Editing an antibody Fv against a lotus polygalacturonase inhibitor-like protein

The target is a polygalacturonase inhibitor-like protein from Nelumbo nucifera, possibly just one domain of it. The site is made mostly of loops, with a few strand and helix residues. All structures and outcomes here were predicted by computer, and none has been checked experimentally.

Target sequence: MLSGKIPKSFGHLNCEELYLSSNKLTGDASILLRENATMTSMILSWNRLDYDLSKIKFAKNLAFLDLSHNRIRRSIPKQITELDNLQLGYNLLCGMIPFGGKVQQLGARSFVHNLCLRGAPLPDCN

Starting Fv: VH: QVQLVESGGGLVKPGGSLRLSCAASGFTLSDKEMNWVRQAPGKGLEWVGRIPTLGGIDTTDHAAPVKGRFAISRDDSENTLYLQMNSLKTEDTAVYYCTTIAFVGGFNWYLYFDVWGQGTMVTVSS VL: DIQMTQSPSSLSASVGDRVTITCRAGQSVEDDLNWYQQKPGKAPKLLIYAASKLQSGVPSRFSGSGSGTDFTLTISSLQREDFATYYCQQILYLGSFGGGTKVEIK

A model of the two together, with the target as the first chain:
């Protein structure tokens, strides 16, 4: 069971897929999201990650990102429209879901159980 | 190995209060989302409410018929989940189960209720 | 709370029969739909998750289909041990259950 912050050295990992789900990781995953040019898939669900998603630029090759079941805050940046798949359910996000790319094809599951997310693919109800 | 045992059921008059316990063994209760489900005699299953993991988002959720009257809590030192039931009504008469949530899959996590206790009977009658 | 309508509420069938149970959600639940079996005096047991995926240890005569709002549980050849009540559950928007279908042997 891993705990604590993601080490900065992980930004230099030379792998295409990183799977760190179901741990007790805390803090900020931005080092993995911004600086790792080789990763295409990051599965970080079921942790205690807590940072402002709105300020993040995603790495060029990232296509699959799962941050579900964490403490991710604020709004979803438009850059998520460049991803092939995204899971953000069960976090602390708020605001409109960006329109474009494959976002509206992901299903409501990718966005449910946040503070105040609105817009497709979530249903129009109040 | 993994086990849930409910207790604290009994007979109570309308308007009364009762606290149910769910003792967990074989896992750390605070690491899992926990749910309460009830079943009135001869009737179907009815979801009552949930409490997230410590790493999850902020609050418990409850079904509309019990919202404001029931509260879910846990005691990490006793590895025990509680359901506090206030302002009880005859329609609250049921067997009450606690249950764990499990997930499976890589990127698309699918949830289901996995481990169930044996249930504890609550009867609300004058 | 999402309304889940399950039908029929009960049925009688013989060993070997094909049994079909339907579940309708009040709004789309995508494929986040589970099926449980409950025998008298026992807690429910998961049969199907994600609308169509068979839980480990569940006989292959059980199958699920559907997505969105309309779902079906099928037992291809009913056995004596399949006497039970069956429940659908959506789990996308918290966890509401259908009203149940009691399967009785004829």

Numbering runs sequentially along each chain, without an antibody numbering scheme. The target's site includes the aromatic residues W46 and Y90, the polar S45, Q87, H69 and H113, the basic R48, R71 and R109, and the nonpolar A108, V112 and P123. In the starting model, the heavy-chain loops reached W46, R71, Q87 and R109, while the light-chain loops covered target G107 to H113 and P123.

1. Consider light-chain I91L. Relative to the starting design, predicted affinity was raised. The isoleucine, in CDR-L3, had made no consistent contact with the target. With leucine there, the backbone hydrogen bonded to target H113, and heavy-chain R50 gained a hydrogen bond to the same histidine. Since the new bond came from the backbone, moving the side chain's branch point probably helped by letting the loop settle differently. This variant became the running best.

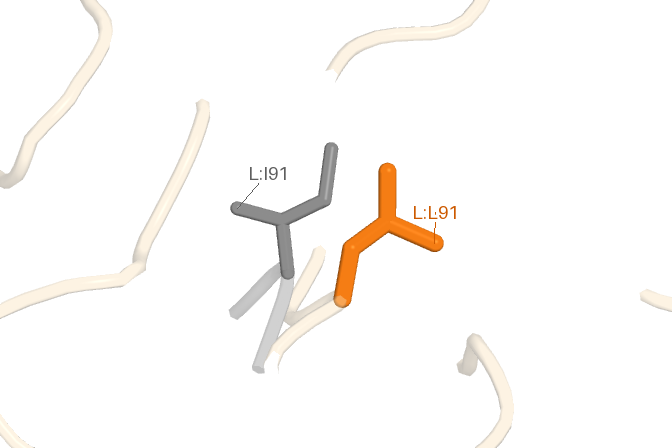
Light-chain I91L, with the old side chain gray and the new one orange; target residues are blue in these close-ups, but none is near enough to appear here. These views use one predicted model apiece and draw its polar contacts as dashes; a bond that most other predictions lack is treated as absent in the text.

2. For heavy-chain E33I, the prediction was that binding held about level. The CDR-H1 glutamate had only grazed target Y90, whereas isoleucine packed against it, and light-chain Y93 gained a backbone hydrogen bond to target H113. A nonpolar side chain is a reasonable neighbor for an aromatic ring, but the added contacts brought no clear benefit. The edit was not kept.

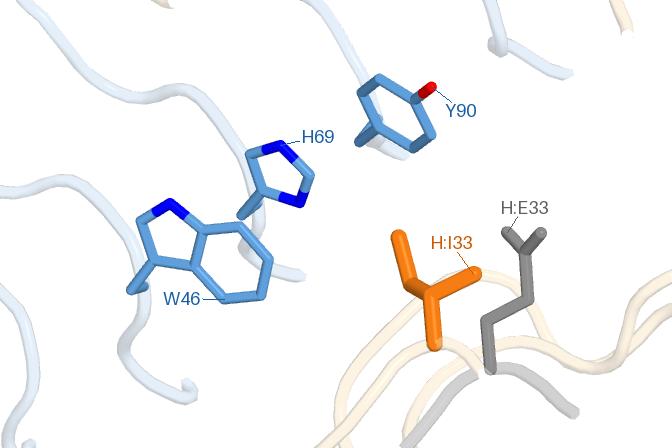
Heavy-chain E33I with target W46, H69 and Y90.

3. Given light-chain Y93D, the variant was expected to fall far short of the running best in binding. The CDR-L3 tyrosine had rested against target A108, V112 and P123, and with aspartate the complex could not be modelled with confidence. A short, charged side chain presumably covers that nonpolar patch poorly and is costly to strip of water. Tyrosine stayed.

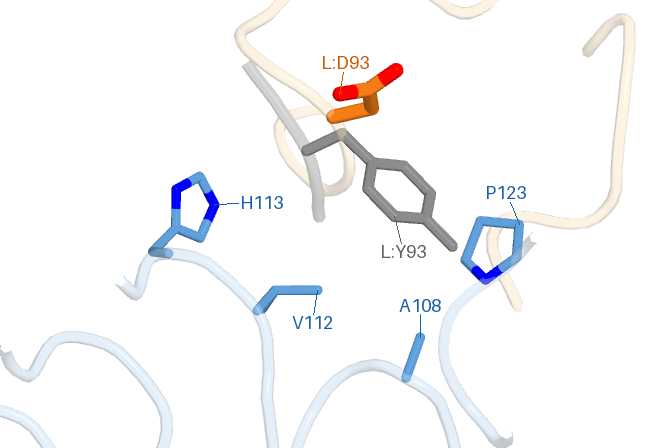
Light-chain Y93D, laid onto the earlier design's pose, with target A108, V112, H113 and P123.

4. Judged against the running best, heavy-chain R50P diminished predicted binding. The arginine, in CDR-H2, had both hydrogen bonded to target H113 and packed against it. The proline variant had no reliable placement on the target. Proline lacks arginine's reach and hydrogen bond donors, and it also restricts the backbone, so either effect could have contributed. The edit was dropped.

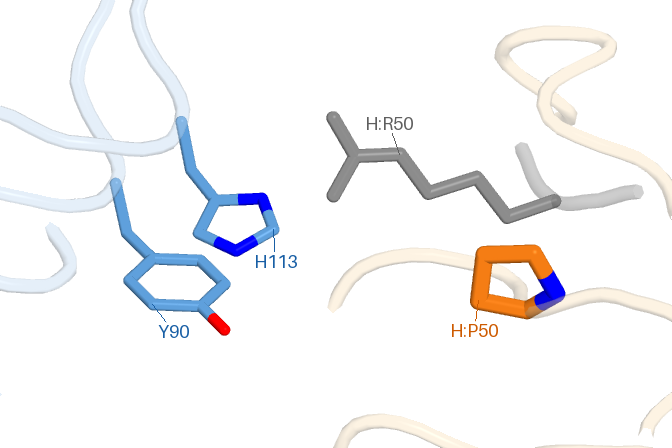
Heavy-chain R50P with target Y90 and H113.

5. After heavy-chain F103P, the binder showed a gain in predicted affinity over the running best. This CDR-H3 position packed against target W46 both before and after, so the contacts do not explain the gain. Proline's ring can sit well against a tryptophan face, and its rigidity may have steadied the long loop. The edit was carried forward alongside light-chain I91L.

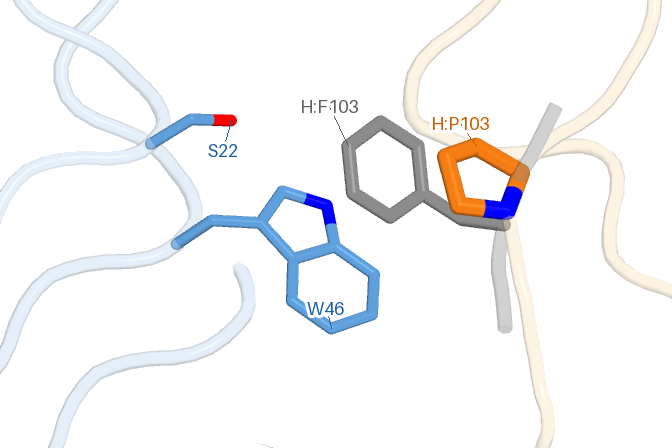
Heavy-chain F103P with target S22 and W46.

6. Consider heavy-chain R50Y. Predicted affinity was lowered sharply relative to the running best. Arginine had supplied a hydrogen bond to target H113, and the tyrosine variant gave no trustworthy binding arrangement. Tyrosine can donate a hydrogen bond too, but from a rigid, bulky ring. Together with the proline result, this suggests that the position favors arginine's long, flexible reach toward the histidine. Arginine was retained.

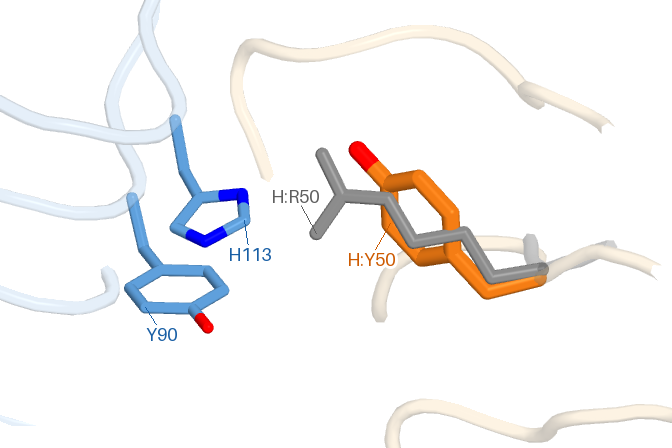
Heavy-chain R50Y, laid onto the earlier design's pose, with target Y90 and H113.

7. With light-chain Y93T, modelled binding became much worse. The tyrosine had been packing against target V112 and P123, and the threonine variant could not be placed confidently. Threonine is neutral, so aspartate's charge was probably not the whole problem at this position. Loss of the broad ring would account for both results. The running best was unchanged.

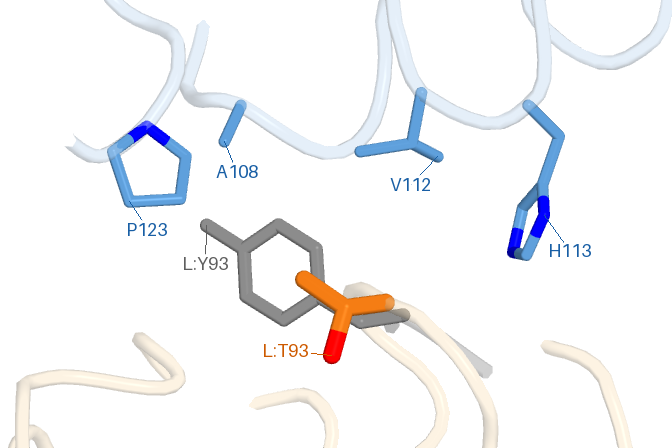
Light-chain Y93T with target A108, V112, H113 and P123.

8. Given light-chain E30F, the variant was expected to bind far more weakly than the running best. The CDR-L1 glutamate had lain against target G107 and A108 and hydrogen bonded to the A108 backbone. With phenylalanine, the position of the Fv became uncertain. The ring has no group to accept a hydrogen bond, and the swap also removes a negative charge near target R109, either of which could explain the loss. Glutamate stayed.

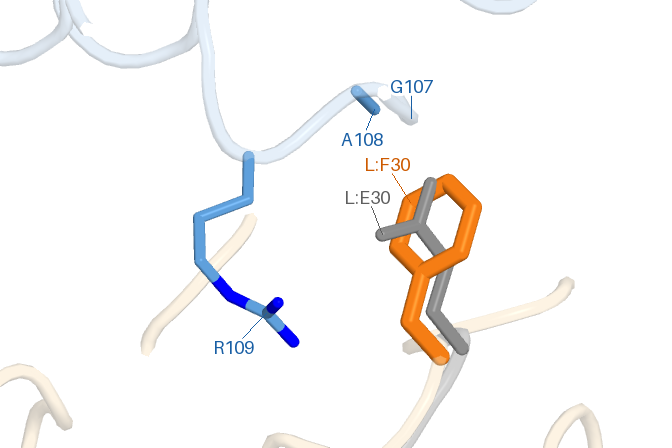
Light-chain E30F, laid onto the earlier design's pose, with target G107, A108 and R109.

9. Judged against the running best, light-chain Y93N greatly diminished predicted binding. Once more, a design with tyrosine against target V112 and P123 gave way to one with no dependable docked structure. Aspartate, threonine and asparagine are all smaller and more polar than tyrosine, which points to a need for a broad packing surface here. The edit was discarded.

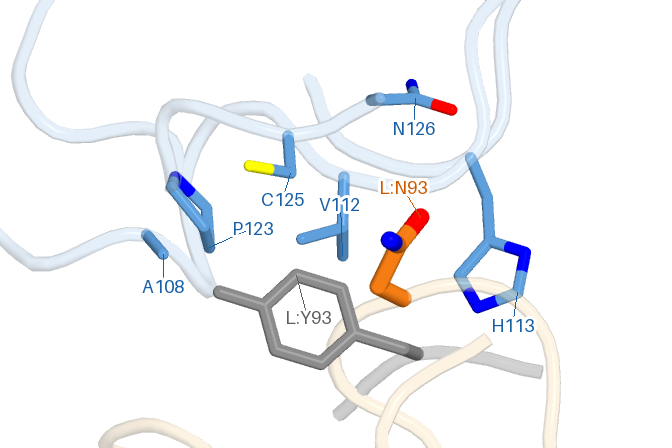
Light-chain Y93N with target A108, V112, H113, P123, C125 and N126.

10. After light-chain L92S, the binder showed a large loss in predicted affinity relative to the running best. This CDR-L3 leucine had packed against target A108, R109 and V112, while its backbone hydrogen bonded to H113. The serine variant yielded no convincing complex. Serine could in principle make the same backbone bond, so the missing hydrophobic bulk is the likelier cause. Leucine was kept.

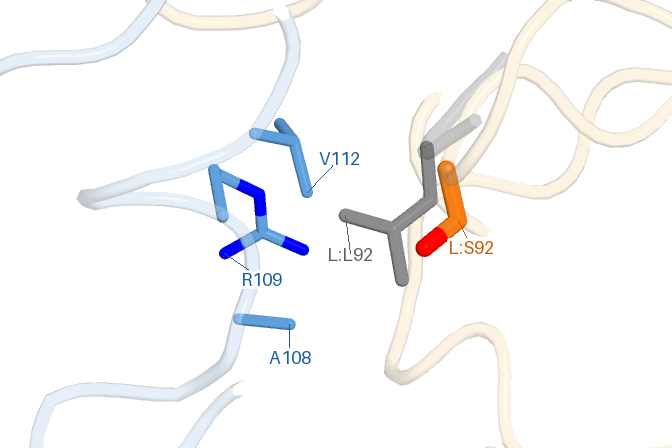
Light-chain L92S, laid onto the earlier design's pose, with target A108, R109 and V112.

11. Consider light-chain L94G. Relative to the running best, computed affinity was lowered by a wide margin. Both leucine and glycine made only marginal contact with target H113. Elsewhere, heavy-chain W109 began packing against target H69, and light-chain D32 lost its salt bridge to target R109. The local contacts say little about so large a drop, but glycine may have loosened CDR-L3 beside the residues that do the packing. The edit was not carried forward.

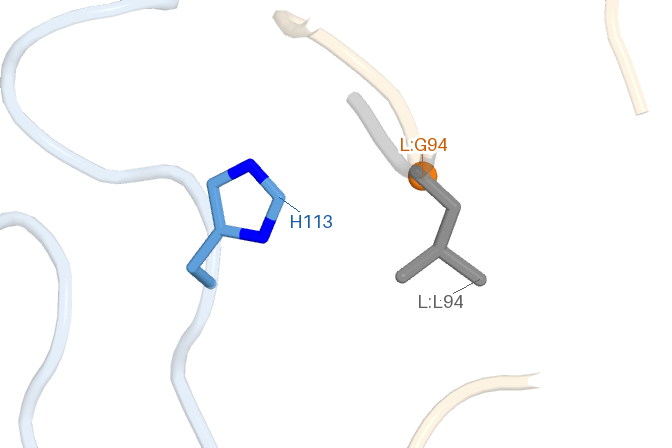
Light-chain L94G with target H113.

12. For heavy-chain W109Y, the prediction was that binding improved. In the running best, this CDR-H3 tryptophan had packed against target Q87, whereas the tyrosine packed against target R109. An aromatic ring can pair favorably with arginine's flat, charged tip, which may explain the gain. The salt bridge from light-chain D32 to target R109 was lost here too, so it appears dispensable. This variant became the running best.

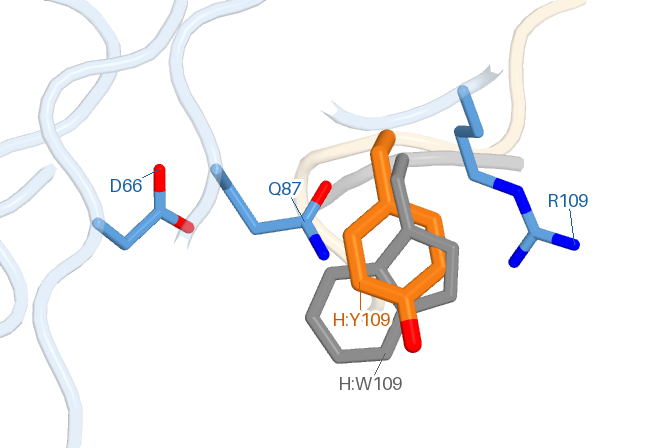
Heavy-chain W109Y with target D66, Q87 and R109.

13. Given heavy-chain L111E, the variant was expected to fall short of the running best in binding. The CDR-H3 leucine had packed against target W46 and Y90. Glutamate kept contact with Y90 and hydrogen bonded to it, but no longer touched W46. Heavy-chain P103 also lost W46, and heavy-chain I57 left target L92 and L115. In exchange, heavy-chain V104 packed against W46, heavy-chain R50 packed against H113, and the light-chain D32 salt bridge returned. Those gains apparently did not offset placing a charge beside the aromatic rings and disturbing the nonpolar packing. Leucine stayed.

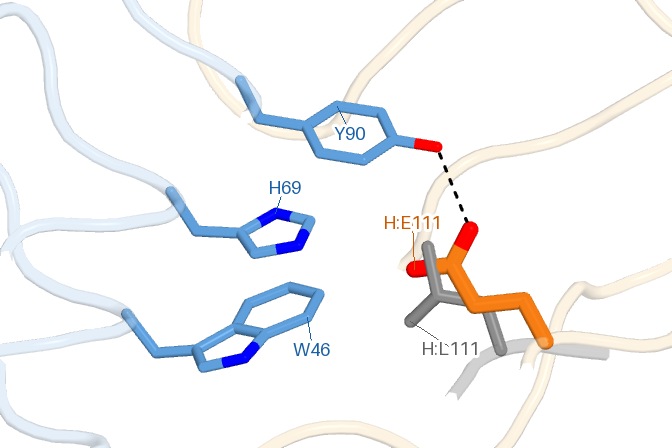
Heavy-chain L111E with target W46, H69 and Y90.

14. Judged against the running best, heavy-chain P103F diminished predicted binding. This restored the original phenylalanine, which packed against target W46 just as proline had. Heavy-chain N108 gained a hydrogen bond to target Q87, and heavy-chain Y109 gained bonds to target S68 and H69. However, heavy-chain I57 lost target L115, and light-chain D31 lost its salt bridge to target R109. Proline was thus favored in both backgrounds, perhaps through its effect on loop shape, and it was retained.

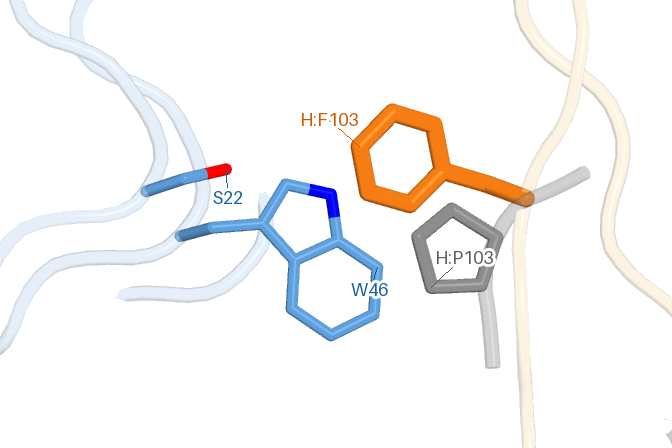
Heavy-chain P103F with target S22 and W46.

15. After heavy-chain L111W, the binder showed a steep loss in predicted affinity relative to the running best. Where leucine had contacted target W46 and Y90, tryptophan contacted W46 and H69. Heavy-chain P103 lost its packing against W46, and heavy-chain R50 lost its hydrogen bond to target H113. The larger ring probably pushed the neighboring contacts out of place. Taken with the glutamate result, this suggests a space suited to a medium-sized nonpolar side chain. The edit was dropped.

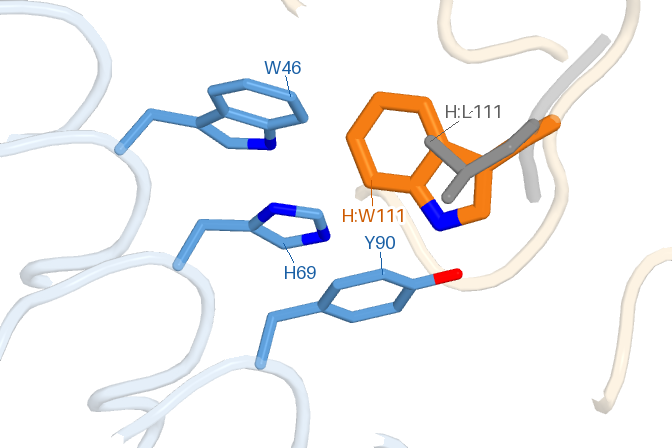
Heavy-chain L111W with target W46, H69 and Y90.

The best design overall was variant 12, which carried light-chain I91L and heavy-chain F103P/W109Y. It was predicted to bind far better than the starting design, although its modelled interface was only moderately confident.

Final Fv: VH: QVQLVESGGGLVKPGGSLRLSCAASGFTLSDKEMNWVRQAPGKGLEWVGRIPTLGGIDTTDHAAPVKGRFAISRDDSENTLYLQMNSLKTEDTAVYYCTTIAPVGGFNYYLYFDVWGQGTMVTVSS VL: DIQMTQSPSSLSASVGDRVTITCRAGQSVEDDLNWYQQKPGKAPKLLIYAASKLQSGVPSRFSGSGSGTDFTLTISSLQREDFATYYCQQLLYLGSFGGGTKVEIK

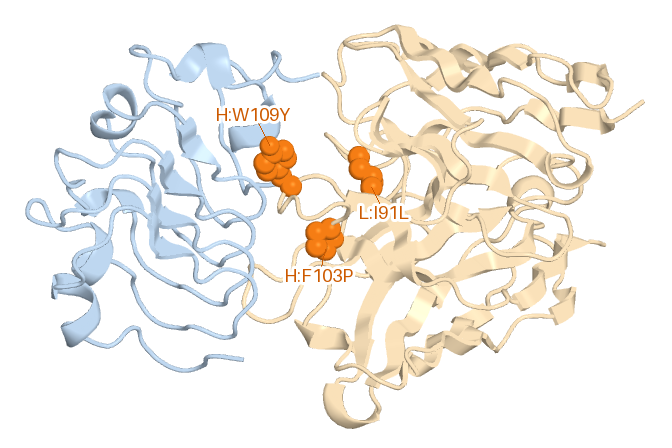
The whole final complex, with the target pale blue, the binder pale orange and the side chains that differ from the start shown as orange spheres.

What the predictions favor against this target is close nonpolar packing in two areas, supported by well-placed polar contacts. Around target A108, V112 and P123, they favor a hydrophobic leucine at light-chain 92 and a broad ring such as tyrosine at light-chain 93. Around target W46 and Y90, they favor proline at heavy-chain 103 and a medium-sized nonpolar residue such as leucine at heavy-chain 111.

For target R109, the favored arrangement combines tyrosines at heavy-chain 109 and 110 with the acidic light-chain E30 and D31, the glutamate also bonding to the target A108 backbone. Target H113 is best served by arginine at heavy-chain 50 and the CDR-L3 backbone, with leucines at light-chain 91 and 94 probably helping to shape that loop. In the final model, heavy-chain D31, L54, I57 and N108 also engaged target R48, R71, L92/L115 and S45/W46 respectively, but these positions were never edited.

The predictions argue against small polar residues at light-chain 92 or 93, glycine at light-chain 94, phenylalanine at light-chain 30, proline or tyrosine at heavy-chain 50, and a negative charge or a bulky ring at heavy-chain 111. They also caution against chasing extra hydrogen bonds, since variants that added them while giving up established contacts could still be predicted to bind worse.